# Fitting a nanobody to a bacterial DUF4242 protein

This site posed a problem of mixed chemistry. On the target, a bacterial DUF4242 domain-containing protein, strands bearing greasy side chains and threonines lay beside a helix rich in acids. A binder had to cover the nonpolar surface without stranding polar groups away from water. Every structure here was modelled, and every verdict on binding was computed from those models rather than measured.

Target sequence: MKKHFICTHTYMSDEIKDKFFEDTKNLTDKELFDGMKTEKAELLQHWMGTEDFFYCHWYAEDEDAIFSALEQMGMNDVMVTLPTETQRYVSYDTLTGQPMVNPADLTK

Starting nanobody: EVQLVESGGGLVQAGGSLRLFCAASGFIFSNATMSWLRQAPGKRREWVALIYRRGRTNYADSVKDRFTISRDNAKNTVSLQMNSLKPEDTAIYFCARLEPGSGGGFGPPRIYWGQGTQVTVSS

Modelled complex:
Amino acid sequence: MKKHFICTHTYMSDEIKDKFFEDTKNLTDKELFDGMKTEKAELLQHWMGTEDFFYCHWYAEDEDAIFSALEQMGMNDVMVTLPTETQRYVSYDTLTGQPMVNPADLTK
Amino acid sequence: EVQLVESGGGLVQAGGSLRLFCAASGFIFSNATMSWLRQAPGKRREWVALIYRRGRTNYADSVKDRFTISRDNAKNTVSLQMNSLKPEDTAIYFCARLEPGSGGGFGPPRIYWGQGTQVTVSS
Repeated sequence: MKKHFICTHTYMSDEIKDKFFEDTKNLTDKELFDGMKTEKAELLQHWMGTEDFFYCHWYAEDEDAIFSALEQMGMNDVMVTLPTETQRYVSYDTLTGQPMVNPADLTK
Repeated sequence: EVQLVESGGGLVQAGGSLRLFCAASGFIFSNATMSWLRQAPGKRREWVALIYRRGRTNYADSVKDRFTISRDNAKNTVSLQMNSLKPEDTAIYFCARLEPGSGGGFGPPRIYWGQGTQVTVSS
């Protein structure tokens, strides 16, 4: 069963970051997202600001599945990935009109 | 409190070997991503190697095939085996713990450093 993860990423160095940006300057968002998709993991969202870290939203069976998907695009040699599993995912596109469930209450 | 204590540094001739150790306490070690970084005089701190909680490892290109990071979850230690040492490996070596941001993964990643151990490689 797949779960939602927030992955915090940092590049290994400024030199690696600059080379990665140059090597991927013509890579489209579709190619990037499709290239990271496997049976066990898919990248759903990406957020990058101007600081030296960024986030990705993954839908995956476990963190090993995320690292395997990143390997398909050579990302594990470029960046550190720190996954945090989450148990409640809500998006504006998935609203139900129902009260949200606190994940802590699911263990009662 | 989080404590990271490095040891095993020293003076060694080029081509020699050293093994660094990091003793960790104050956190659940088996859940942590651990790393070694180094800083040479007058230079920025640079990443050397890391080991994820489930054992996946990564290395800087400059140390690949010469250095090996490992962890012992029973002893709460991380080690760095350094072979074929070169003068450019001379630096203070720091053990580090990396965590996602405290807002459930949001926010800057957090990094905790030890005091460091000096490695000097003579030509």

Numbering runs sequentially along each chain, not by an antibody scheme. Each round made swaps in the template, the best nanobody so far.

## Round 1: R53Y, G105F, G107F

In CDR2, R53 formed a salt bridge with target E63, while the CDR3 glycines G105 and G107 made backbone hydrogen bonds to target T8 and Y55. With all three turned aromatic, predicted binding was much weaker. No reliable pose emerged, so lost charge pairing and a crowded loop were only possible explanations.

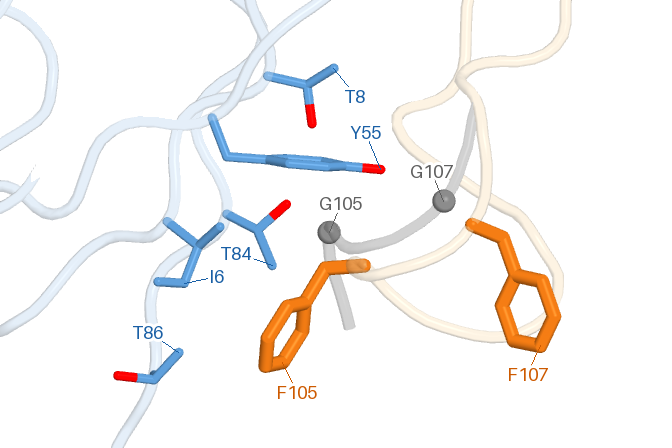
G105F and G107F, with old side chains gray, new ones orange, and target residues including T8 and Y55 blue. Only one of the repeated predictions is pictured each time, with dashes for its possible hydrogen bonds; the text goes by what most predictions agree on, which may be fewer bonds.

## Round 2: Y52V, R56S, P100S

CDR2's Y52 and R56 both lay against target F67, with Y52 hydrogen-bonded to the T81 backbone and R56 paired with E71. In CDR3, P100 touched target L82. Predicted affinity fell sharply, and the variant could not be placed with confidence. Shorter side chains may have left F67 uncovered.

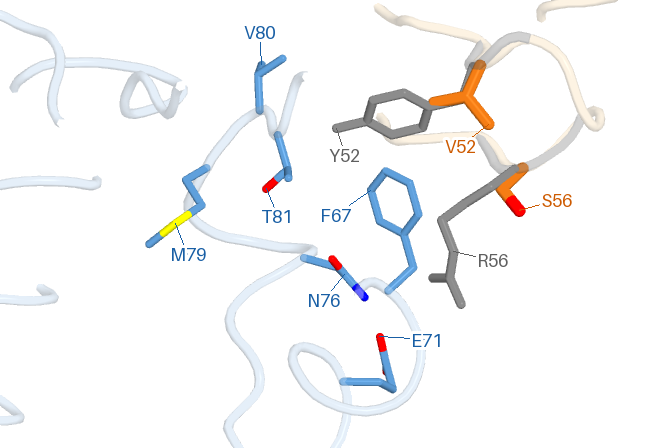
Y52V and R56S, laid onto the template's pose, near target F67, E71 and T81.

## Round 3: E99I, P108W

Within CDR3, E99 only grazed target L82, and P108 rested on target F53. The swaps were predicted to diminish binding. The resulting pose was uncertain, though tryptophan might have been too bulky for the proline's place.

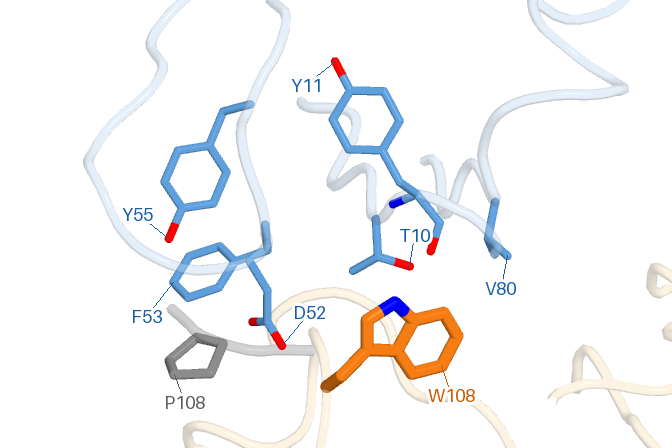
P108W, overlaid on the template's pose, near target F53 and Y55.

## Round 4: T33V, R54G

CDR1's T33 touched target L82, and CDR2's R54 lay along target E63 and D64, forming a salt bridge with the latter. Predicted affinity was lower. V33 still met L82 and binder R53 settled against E63, but G54 held no lasting contact. Losing the bridge may have mattered in this setting, although the valine could also have been responsible.

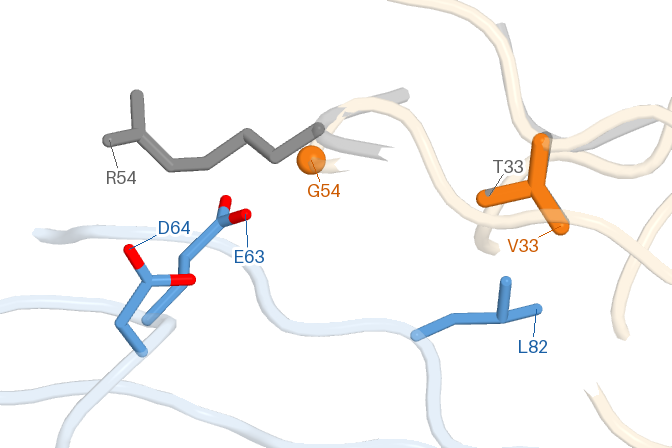
R54G and T33V with target E63, D64 and L82.

## Round 5: N58V, G104I, F106L

N58 in CDR2 touched target M12 and hydrogen-bonded to the N76 backbone. In CDR3, G104 brushed target T84, and F106 spanned target I6 and Y55. Predicted binding came out weaker. V58 kept only M12, I104 reached target T86, and binder P109 gained L82. L106 retained Y55 but lost I6, suggesting that leucine covered this patch less well than a ring.

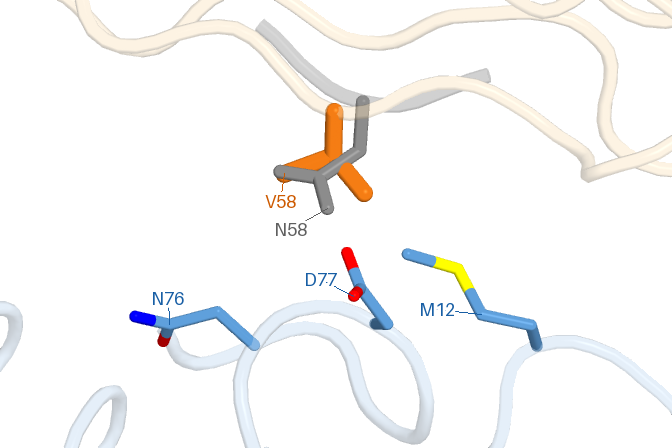
N58V beside target M12, N76 and D77.

## Round 6: Y52D, P109M

Binder Y52 engaged target F67 and T81, while P109 in CDR3 sat on target T8 and F53. This pair was predicted to diminish binding greatly. There was no dependable pose to inspect, but putting a carboxylate beside a phenyl ring on an acidic helix was plausibly costly.

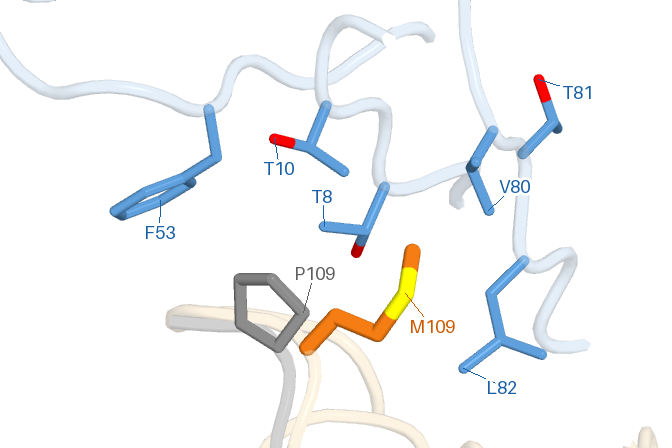
P109M near target T8, F53 and L82.

## Round 7: N58A, L98V

The template was still the starting design, with N58 contacting target M12 and N76, and CDR3's L98 on target L82. Predicted affinity was higher, and both swaps entered the template.

A58 only skimmed N76, and V98 kept L82. The gains lay elsewhere: framework W47 met target V80, framework K64 formed a salt bridge with target D77, and P109 reached L82. Smaller side chains perhaps let the nanobody settle closer.

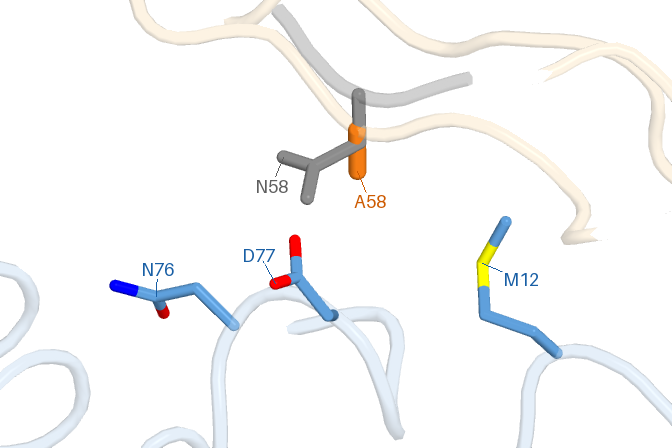
N58A beside target M12, N76 and D77.

## Round 8: P100Q, G104T, P109S

In CDR3, P100 touched target L82, G104 grazed T84, and P109 covered T8, F53 and L82. Polar replacements made predicted binding far weaker and left the pose unresolved. Removing both prolines may have loosened the loop while stripping away nonpolar contact.

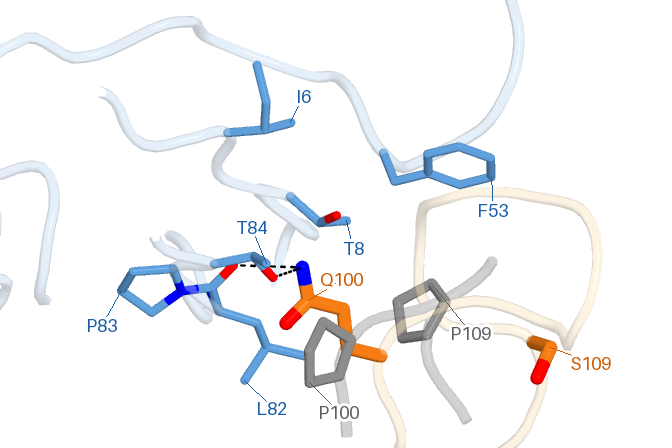
P100Q and P109S near target T8, F53 and L82.

## Round 9: R53K, R56Y, G104N

Binder R53 paired with target E63, R56 now touched only F67, and G104 remained at the fringe of T84. The swaps were predicted to boost binding, and all were carried forward.

K53 preserved the salt bridge and N104 stayed peripheral, while Y56 lay across target F67 and S68. Binder A58 also met M12, and the Y59 backbone bonded to target D77. Broader coverage of the helix by tyrosine was a likely contributor, though it was not tested alone.

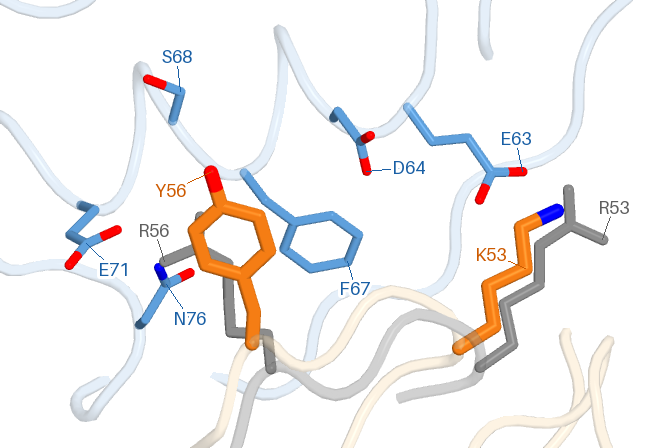
R56Y and R53K with target E63, F67 and S68.

## Round 10: Y59T, G105E

Both binder residues made hydrogen bonds through their backbones, CDR2's Y59 to target D77 and G105 to target T8. Predicted affinity was essentially unchanged, so the template stayed. T59 kept its bond, which apparently needed no ring, while E105 lost hold of T8. New contacts may have compensated, as binder Y52 leaned onto T81 and P109 traded F53 for T10.

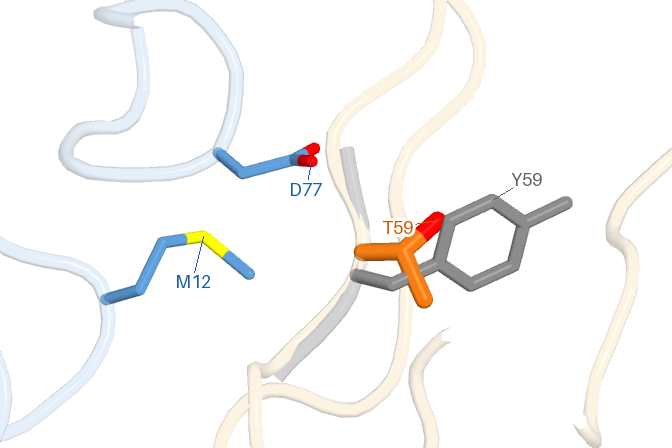
Y59T with target M12 and D77.

## Round 11: Y56R, A58N, R110K

Y56 covered target F67 and S68, A58 touched target M12, and CDR3's R110 had no stable partner. With the first two restored to their starting identities and lysine at 110, predicted affinity was much lower.

The salt bridge to E71 and the hydrogen bond to N76 returned, but the S68 contact vanished, Y59 lost target D77, and F106 lost target Y55. The recovered polar links seemed a poor trade for the surrounding fit.

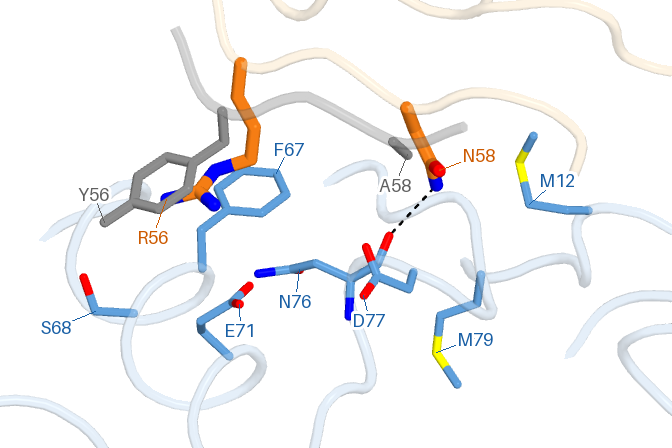
Y56R and A58N among target M12, F67, E71 and N76.

## Round 12: Y56L, N104A, G107Y

Binder Y56 again began on F67 and S68, with N104 skimming target T84 and the G107 backbone bonded to target Y55. Predicted binding weakened greatly. L56 reached only F67, and A104 had no lasting partner. Y107 kept the bond, but F106 gained contacts with target F53 and W47, while the A58–M12, Y59–D77 and G105–T8 links from binder to target disappeared. Such scattered changes suggested a shifted interface.

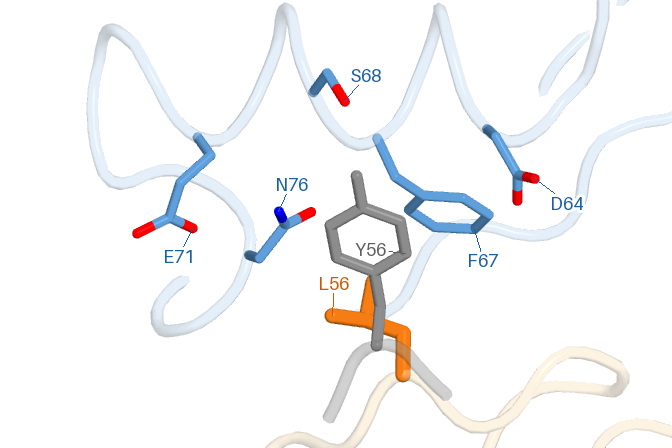
Y56L near target F67 and S68.

## Round 13: Y52F, Y59L, G105D

Y52 touched target F67 and bonded to T81, while the Y59 and G105 backbones bonded to target D77 and T8. Predicted affinity dropped steeply, with no trustworthy pose. Phenylalanine lacked tyrosine's hydroxyl and aspartate added charge to CDR3, but the cause could not be assigned.

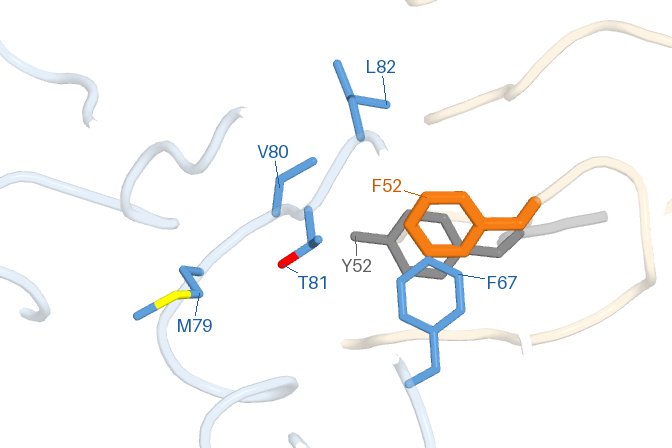
Y52F near target F67 and T81.

## Round 14: T33D, L50F, P108E

These binder residues all met nonpolar partners: T33 touched target L82, CDR2's L50 touched M12 and V80, and P108 touched F53. The combination was predicted to diminish binding. F50 and E108 kept those partners, but D33 nearly left L82, and binder Y56 lost S68. Acids probably suited these greasy patches poorly.

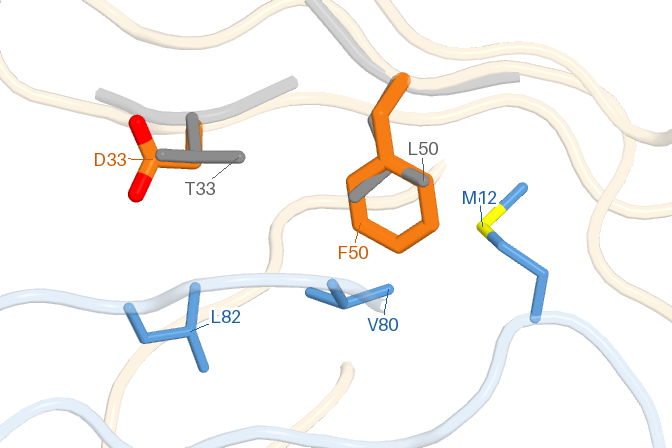
L50F and T33D with target M12, V80 and L82.

## Round 15: Y52H, R54G, Y56F

In CDR2, Y52 engaged target F67 and T81, R54 paired with D64, and Y56 covered F67 and S68. Predicted binding held about level, and the template was retained. H52 kept F67 without the T81 bond, and G54 scarcely reached D64. F56 spread across D64, F67 and S68, perhaps offsetting those losses.

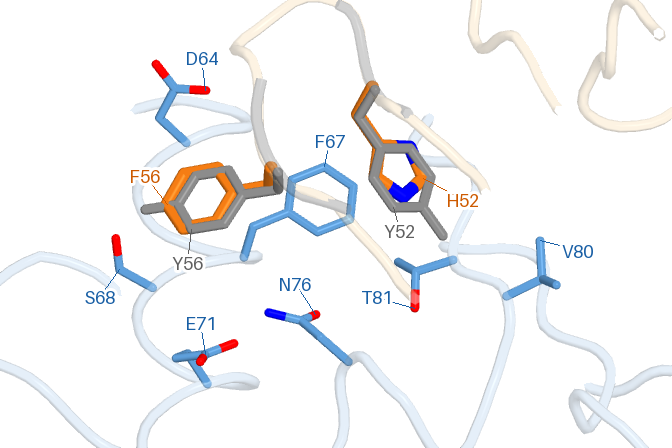
Y56F and Y52H with target D64, F67, S68 and T81.

## Round 16: N31E, R54G, P109I

CDR1's N31 had no persistent contact, R54 paired with target D64, and P109 rested on target T8, F53 and L82. Predicted binding was stronger, and this variant became the template.

E31 remained unengaged, and G54 gave up the salt bridge. I109 lay on T8, T10 and L82, where its branched side chain plausibly fitted the threonine methyl groups and leucine, although no variant isolated that effect.

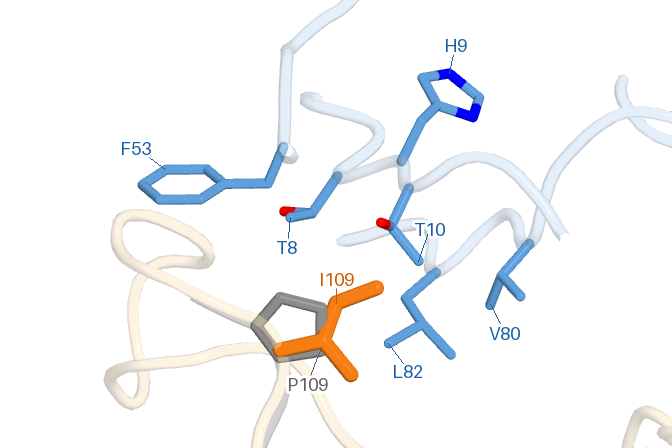
P109I with target T8, T10, F53 and L82.

## Round 17: Y52R, Y56R, I109M

Binder Y52 held F67 and T81, Y56 now spanned target D64, F67 and S68, and I109 covered target T8, T10 and L82. Predicted affinity was far lower, and no convincing pose was found. Despite the acids nearby, flexible arginines seemed poor substitutes for rings, though methionine may have shared the blame.

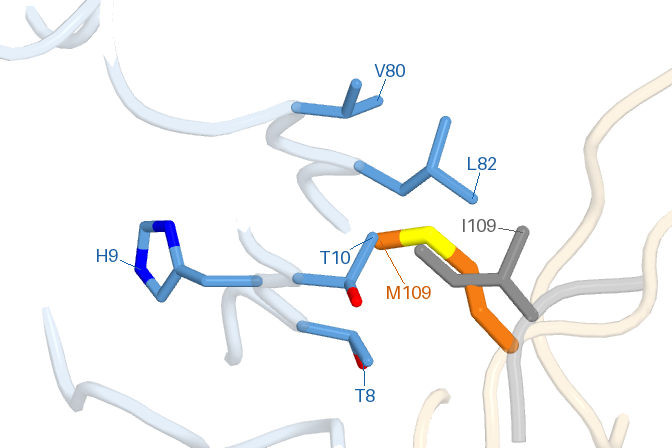
I109M near target T8, T10 and L82.

## What this target wanted

The best design came from round 16 and carried N31E, R53K, R54G, R56Y, N58A, L98V, G104N and P109I. Its predicted affinity was much higher than the starting nanobody's, and its interface was modelled with confidence.

Final sequence: EVQLVESGGGLVQAGGSLRLFCAASGFIFSEATMSWLRQAPGKRREWVALIYKGGYTAYADSVKDRFTISRDNAKNTVSLQMNSLKPEDTAIYFCARVEPGSGNGFGPIRIYWGQGTQVTVSS

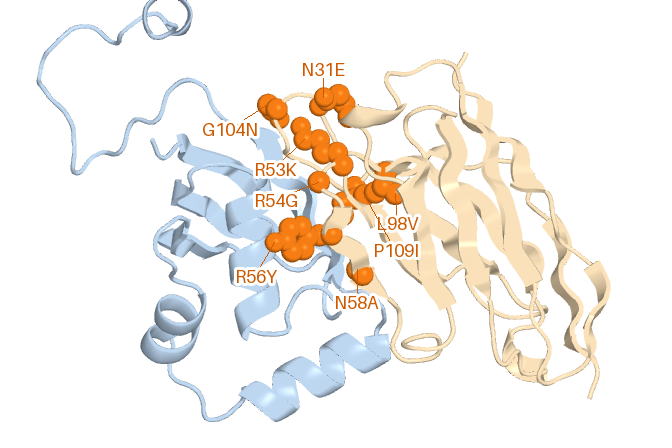
The final complex, with the target pale blue, the binder pale orange, and side chains that differ from the start as orange spheres.

The predictions favored rings at binder positions 52 and 56 against target F67, and a small residue at 58 beside M12. Over the strands, they favored nonpolar cover: binder W47 and L50 on V80, V98 and P100 on L82, F106 on I6 and Y55, P108 on F53, and I109 across T8, T10 and L82. Around that core, binder R44, K53 and K64 paired with target D14, E63 and D77, whereas the salt bridges to D64 and E71 were dispensable.

Since swaps always came in groups, the cautions remained inferences. The predictions disfavored charge at binder position 52, acids facing greasy patches, a bulky ring in place of G107, and polar replacements for the CDR3 prolines.